Scientist: A glutamate within an unbroken run of five acidic residues marks this site, on a carboxypeptidase regulatory-like domain-containing protein from Thalassomonas.

The target sequence is MFGLLFKYTIDLCPEIRGRMTYKGKPITNLEVSRSLTYSDEDEEVDTTITDNDGFFSFPKAQMKSRLPASIFHEPVIRQVLVLNYQDKNYLVWHFTQKQIKPHLAIVNILKQLDVELTNSEIYHDFENIEEPGKLHTAVGICRWENDFKDTQP

The starting 83-residue minibinder is MRELLEELREYRRLLREAEEYYRERHGELSEEDRRRLNHKQNIIEIEIDRVERAGTDPRFFSEELRDRLFGIIDRFLARLLRR

Predicted complex (target, then binder):
Amino acid sequence: MFGLLFKYTIDLCPEIRGRMTYKGKPITNLEVSRSLTYSDEDEEVDTTITDNDGFFSFPKAQMKSRLPASIFHEPVIRQVLVLNYQDKNYLVWHFTQKQIKPHLAIVNILKQLDVELTNSEIYHDFENIEEPGKLHTAVGICRWENDFKDTQP
Amino acid sequence: MRELLEELREYRRLLREAEEYYRERHGELSEEDRRRLNHKQNIIEIEIDRVERAGTDPRFFSEELRDRLFGIIDRFLARLLRR
């Protein structure tokens, strides 16, 4: 078994798709910065720019590592989206993924980010699809559509 | 809270001075390191603003996130200024 050197594929962040607005109007040509950090390694940063309708995207990001084979290793993956608009810094998204594969809820949310810059930064608690009764927490000004709005008070 | 704000402001100062220090010795940062630096500067400003507005409410401030953020910045600065 000469090929027993195993590298794990680590899913750092799923594809991101979203739209940026300010007071309801799309923001064009706005640079958005994503950082992805695996455990205590330095941040890897990429950027994208909003299009004429305010849409932006980031590709799925992965890496290879042997660290998941260690019984002393706990994977911690930080996903952060930030931007600067009119000299103000905005936290769009911050989530800590504690496994090497994506969470289904996060995959679904990150495909549909609604980013109105006048939104307050909040902690979002939402269901963990794989472990009902447990919650995920993300922080930022982004929102996303729920399937149904009949639960509004 | 006062100690946290002072620490965050010190990191903001270090990040600003690090770019200037680097330029004086080595010239311009690589595009990749400029993106990393700009990102960290944005994060520090966000954290300062958050603490000034919300204080130390556990829901708005994670001590684990803070400690890892500072560690990431420390390692970045050490690498950047070593050269």
């Amino acid at each position: 078994m000469f090929g027993l050197l195993f590298k794990y594929t680590i899913d750092l962040c799923p594809e991101i798709r979203g739209r940026m607005t300010y007071k309801g109007k799309p923001i064009t040509n706005l640079e958005v910065s994503r950082s992805l950090t695996y455990s205590d390694e330095d941040e890897e940063v990429d950027t994208t720019i909003t299009d004429n309708d305010g849409f932006f995207s980031f590709p799925k990001a992965q890496m290879k590592s042997r660290l998941p084979a260690s019984i002393f290793h706990e994977p911690v993956i930080r996903q952060v989206l930030v931007l600067n608009y009119q000299d103000k810094n905005y936290l769009v998204w911050h989530f800590t993924q504690k496994q090497i594969k994506p969470h289904l809820a996060i995959v679904n949310i990150l495909k549909q980010l609604d980013v109105e810059l006048t939104n307050s930064e909040i902690y979002h608690d939402f269901e963990n699809i794989e472990e009902p009764g447990k919650l995920h927490t993300a922080v930022g000004i982004c929102r996303w559509e729920n399937d149904f709005k009949d639960t509004q008070p | 809270m006062r100690e946290l704000l002072e620490e965050l402001r010190e990191y903001r100062r270090l990040l600003r001075e690090a770019e200037e220090y680097y330029r004086e010795r080595h010239g311009e940062l690589s595009e990749e390191d400029r993106r990393r630096l700009n990102h960290k500067q944005n994060i520090i400003e966000i954290e300062i603003d958050r603490v000034e507005r919300a204080g130390t409410d556990p829901r708005f401030f994670s001590e684990e996130l803070r400690d890892r953020l500072f560690g990431i910045i420390d390692r970045f600065l050490a690498r950047l200024l070593r050269r």

How do they meet?

Colleague: The binder's second and third helices lie across the target's strands and the acidic stretch around its Glu43. Every structure here is a prediction, and every verdict on binding is computed from those structures rather than measured.

Scientist: The first trial puts arginine in place of Asn42, in helix two, and glutamate in place of Phe60, in helix three. What happens?

Colleague: The pair is predicted to improve binding and becomes the running best. Asn42 only grazes the target's Val82 and Asn89, whereas the longer arginine hydrogen-bonds to its Ser33. Glu60 gives up phenylalanine's packing and backbone hydrogen bond with target Tyr123. The arginine may supply the gain, but neither edit is tested alone.

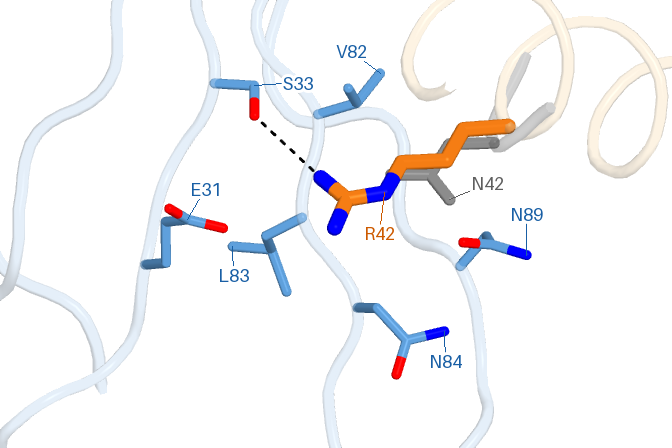
Arginine in place of Asn42 near target Glu31, Ser33 and Val82, with the old side chain gray, the new orange and the target blue. In every panel, a dashed line is a polar contact in that particular model; the text counts only contacts that most of the models share.

Scientist: What about glutamine in place of Arg50 and phenylalanine in place of Arg59?

Colleague: That design is far less likely to bind, by the model, which finds no reliable placement for it. The arginines form salt bridges with the target's Glu121 and Asp125 respectively, and neutral replacements cannot. Either loss could matter.

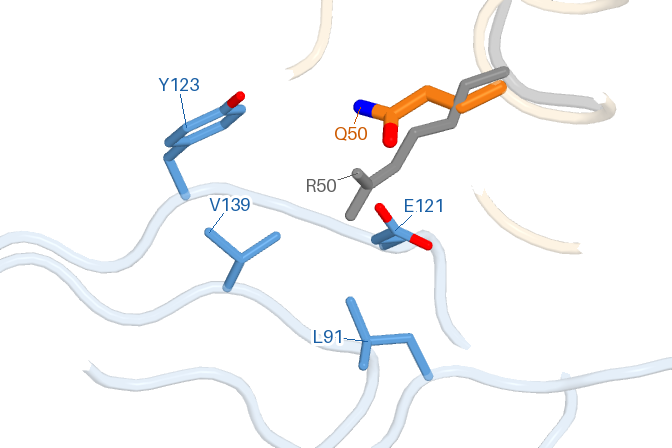
Glutamine in place of Arg50, near target Glu121 and Tyr123.

Scientist: And phenylalanine in place of His39, in helix two?

Colleague: It comes out ahead in the prediction and is carried forward. Histidine's hydrogen bond to target Ser35 goes, but the new ring keeps the packing on Ser35, Glu43, Val45 and Val80 and adds Ser33 and Val82. This valine-rich patch seems to prefer a larger, nonpolar ring.

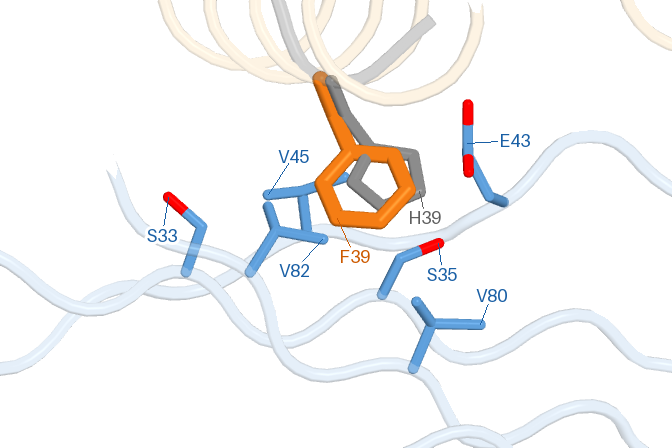
Phenylalanine in place of His39, among target Ser35, Val45, Val80 and Val82.

Scientist: In helix three, how do lysine in place of Arg68 and glutamate in place of Leu69 fare?

Colleague: Together they are predicted to be helpful, and both join the running best. Position 68 shifts its packing from the target's Val76 to Arg78. Leu69 has no stable contact, while glutamate forms a salt bridge with Arg78 and a hydrogen bond to target His94. Matching that positive charge plausibly helps, though the lysine may share the credit.

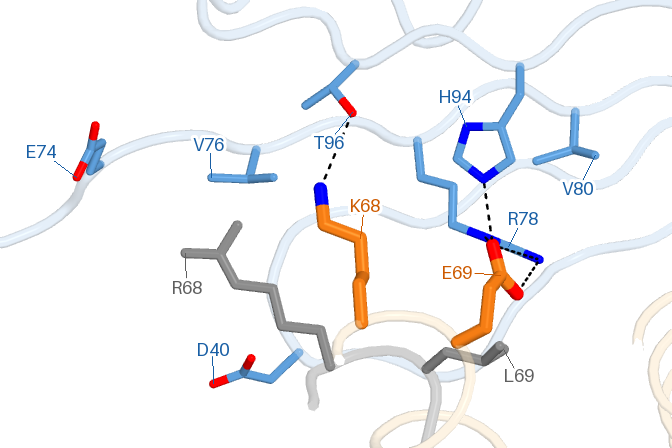
Lysine in place of Arg68 and glutamate in place of Leu69, near target Val76, Arg78 and His94.

Scientist: Back in helix two, what of lysine in place of Arg36?

Colleague: Predicted binding is about the same, so arginine stays. Lysine keeps the hydrogen bond to the target's Glu43 backbone but loses the salt bridges to its Asp42 and Glu44. Those bridges appear dispensable, at least while a positive charge remains here.

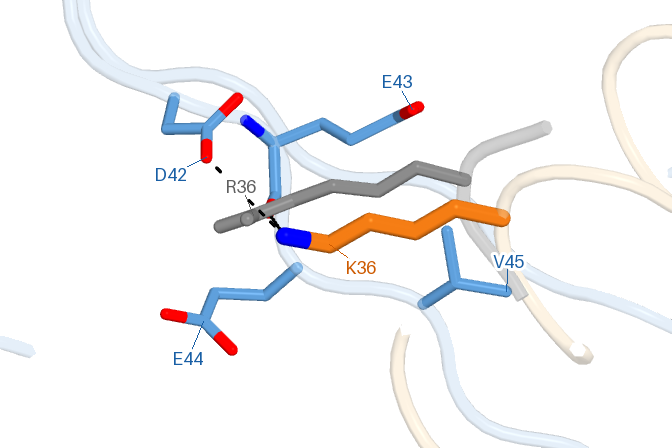
Lysine in place of Arg36, beside target Asp42, Glu43 and Glu44.

Scientist: Suppose we take leucine in place of Arg9 and leucine in place of Ile72?

Colleague: They are predicted to be harmless, with no gain, and are not kept. Position 9, in helix one, makes no lasting target contact either way. Leu72 rests against the target's Arg78 as isoleucine does, a like-for-like exchange.

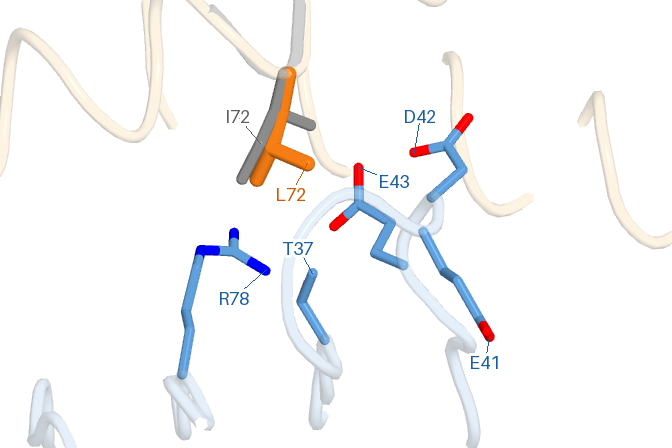
Leucine in place of Ile72, near target Thr37 and Arg78.

Scientist: How about proline in place of Arg50 and isoleucine in place of Phe61?

Colleague: This is expected to be a much weaker binder, and its position on the target is uncertain. Proline cannot bridge to the target's Glu121 and may distort helix two. The edit at 61 also removes a ring that lies against target Tyr123 and Val139, so the cause is ambiguous.

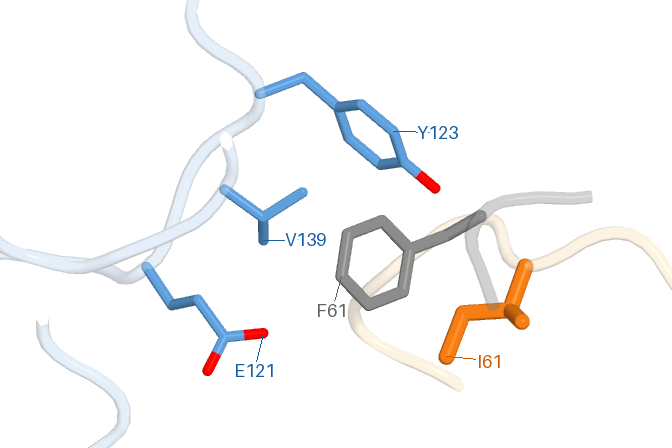
Isoleucine in place of Phe61, overlaid on the earlier pose near target Tyr123 and Val139.

Scientist: And tyrosine in place of Lys68 with proline in place of Ile72?

Colleague: The pair comes out behind in the prediction. Tyrosine still leans on the target's Arg78, but Pro72 loses that contact. Lacking a backbone amide hydrogen, proline may also unsettle helix three, although the tyrosine could contribute too.

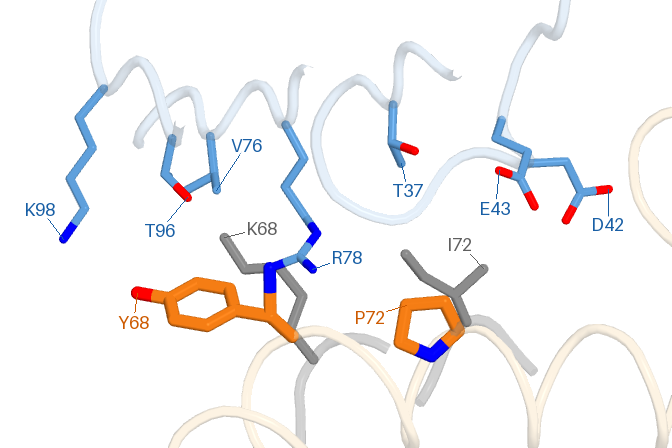
Tyrosine in place of Lys68 and proline in place of Ile72, near target Val76 and Arg78.

Scientist: What comes of arginine in place of Glu32 and tyrosine in place of Glu45, both in helix two?

Colleague: The prediction hardly moves, and the running best stands. Arg32 turns a like-charge pairing with the target's Glu44 into a salt bridge, while position 45 just brushes its Asn89 before and after. The contacts don't explain why the better charge match brings no gain.

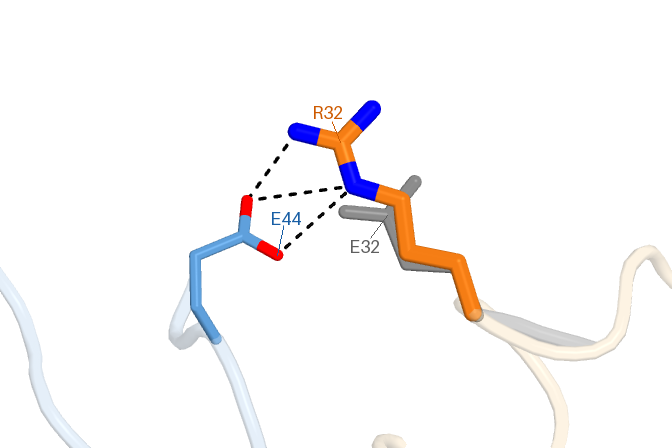
Arginine in place of Glu32, beside target Glu44.

Scientist: Then glutamate in place of Arg35 and aspartate in place of Lys40?

Colleague: They are predicted to impair binding severely, leaving no trustworthy docked arrangement. Arg35 packs against the target's Val45 and hydrogen-bonds to its backbone, and Lys40 bridges to target Asp42 and Glu43. Two new negative charges facing that acidic stretch probably repel it.

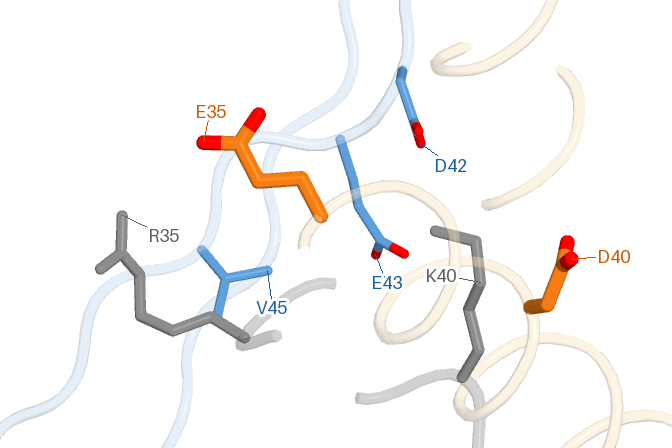
Aspartate in place of Lys40 and glutamate in place of Arg35, overlaid on the earlier pose near target Asp42, Glu43 and Val45.

Scientist: What about histidine in place of Arg36 and serine in place of Ile46?

Colleague: By the model, this variant is much less likely to bind. Histidine hydrogen-bonds to the target's Glu43 but loses both salt bridges. Ile46 covers target Val82, Asn89, Tyr90 and Leu91, and the small serine reaches only Asn89 and Tyr90. Since Lys36 drops the same bridges harmlessly, lost hydrophobic packing is a suspect, though histidine also largely gives up the charge.

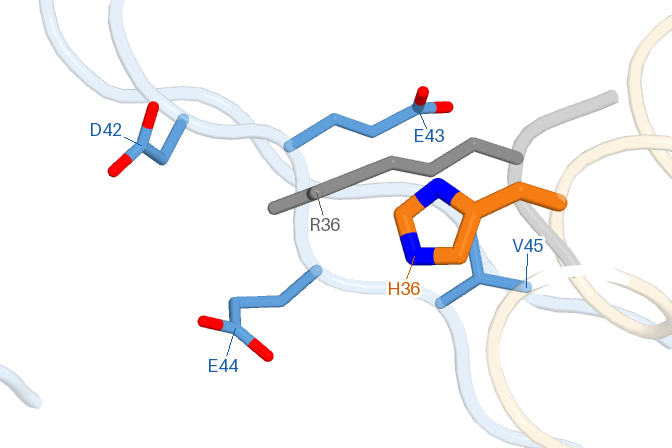
Histidine in place of Arg36, beside target Glu43, Glu44 and Val45.

Scientist: In helix three, what follows from lysine in place of Glu69 and lysine in place of Ile72?

Colleague: The result is expected to be a weaker binder. Lys69 loses the links to the target's Arg78 and His94. Lys72 finds a hydrogen bond to the target's Ser39 backbone but brings a positive charge close to Arg78, so both edits seem ill matched to that arginine.

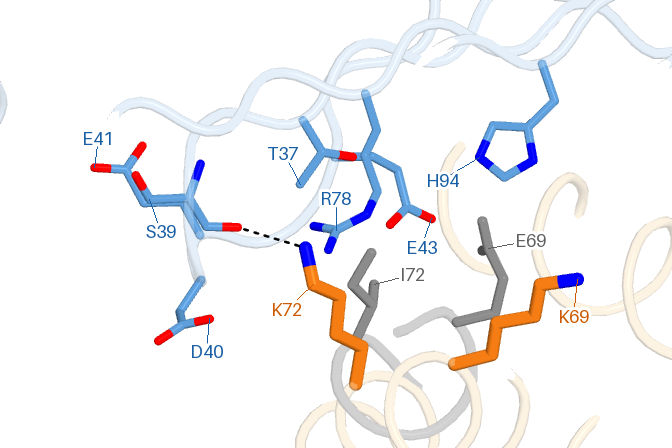
Lysines in place of Ile72 and Glu69, near target Ser39, Arg78 and His94.

Scientist: And leucine in place of Arg35 with glutamate in place of Arg36?

Colleague: That falls far behind in the prediction. Leucine still touches the target's Val45, but its side chain cannot hydrogen-bond to the backbone. Glu36 loses the bridges to target Asp42 and Glu44 and scarcely makes contact. Again, making this face more negative looks costly.

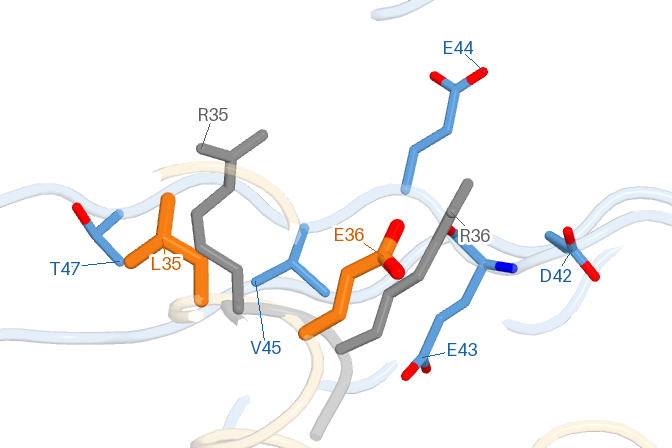
Glutamate in place of Arg36 and leucine in place of Arg35, near target Asp42, Glu44 and Val45.

Scientist: What does glutamate in place of Asp49 do, in helix two?

Colleague: It is predicted to be neutral and is not adopted. Neither side chain engages the target consistently, and the charge is unchanged.

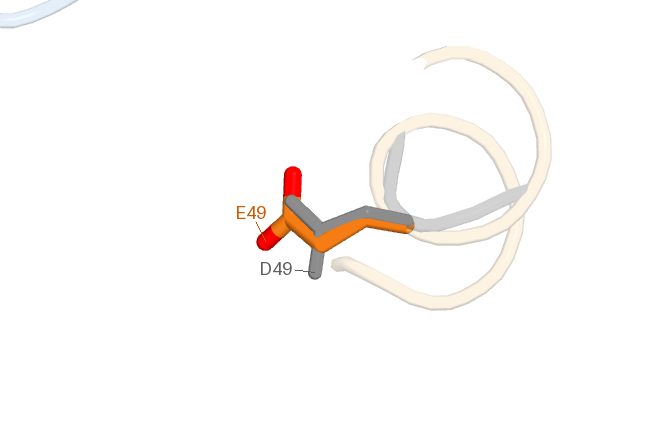
Glutamate in place of Asp49, with no target residue near enough to draw.

Scientist: How do arginine in place of Phe61 and tryptophan in place of Ile72 fare?

Colleague: They are predicted to be very harmful. Arg61 gains a salt bridge to the target's Asp125 and a hydrogen bond to its Thr137, but leaves Val139. The bulky tryptophan lies against target Glu43 instead of Arg78, and the binder's Glu69 loses its bridge to Arg78. The new polar contacts apparently cannot offset these losses.

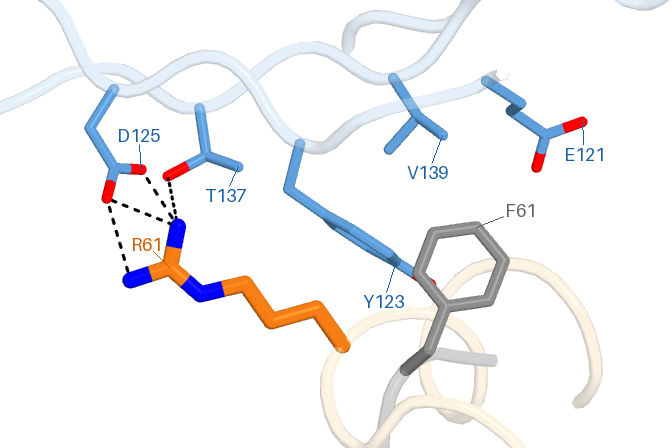
Arginine in place of Phe61, near target Tyr123, Asp125, Thr137 and Val139.

Scientist: And isoleucine in place of Glu60?

Colleague: Predicted binding is essentially unchanged, so glutamate stays. Both side chains only skim the target's Tyr123, which may explain the indifference.

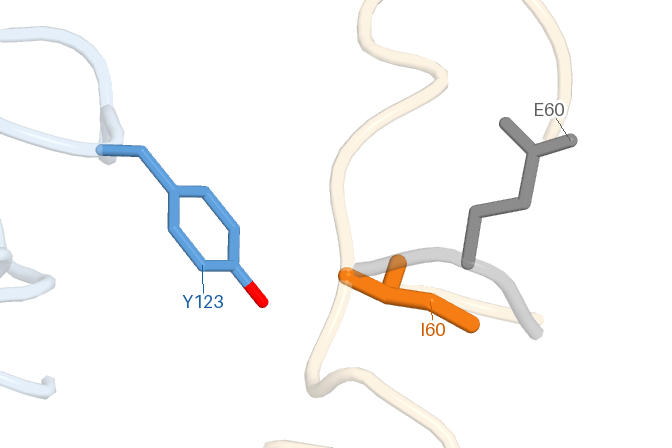
Isoleucine in place of Glu60 near target Tyr123, with the old binder overlaid on the new pose.

Scientist: Which design is best overall?

Colleague: The one from the fourth trial, carrying Phe39, Arg42, Glu60, Lys68 and Glu69. It is expected to be a far stronger binder than the start, and its modelled interface is confident.

Its sequence is MRELLEELREYRRLLREAEEYYRERHGELSEEDRRRLNFKQRIIEIEIDRVERAGTDPREFSEELRDKEFGIIDRFLARLLRR

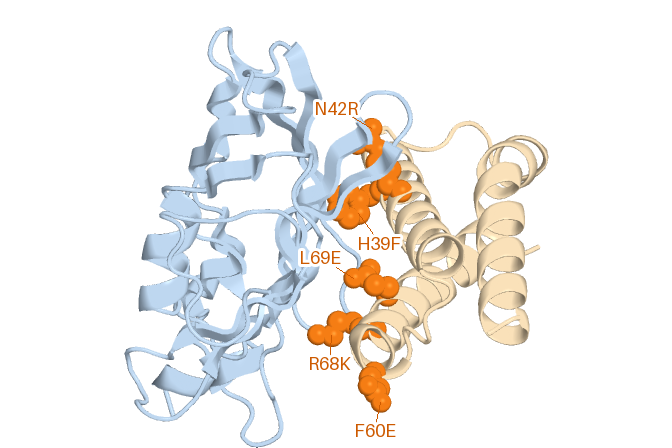
The final complex, with the target pale blue, the binder pale orange and side chains that differ from the start as orange spheres.

Scientist: So what does this target want from a binder?

Colleague: The predictions favor a hydrophobic center: phenylalanine at binder position 39 and isoleucine at 46 over the target's valines and Leu91, with Phe61 against its Tyr123 and Val139. Around that, they favor positive side chains at binder positions 35, 36 and 40 along the acidic stretch, Arg42 toward target Glu31 and Ser33, and Arg50 toward target Glu121. The target's Arg78 suits glutamate at binder position 69 and isoleucine or leucine at 72.

Most of this rests on paired edits, with only Phe39 improving the prediction alone. The patterns to avoid are acids at 35, 36 or 40, lysines at 69 and 72, prolines in the contacting helices, and small or charged replacements for the hydrophobic anchors.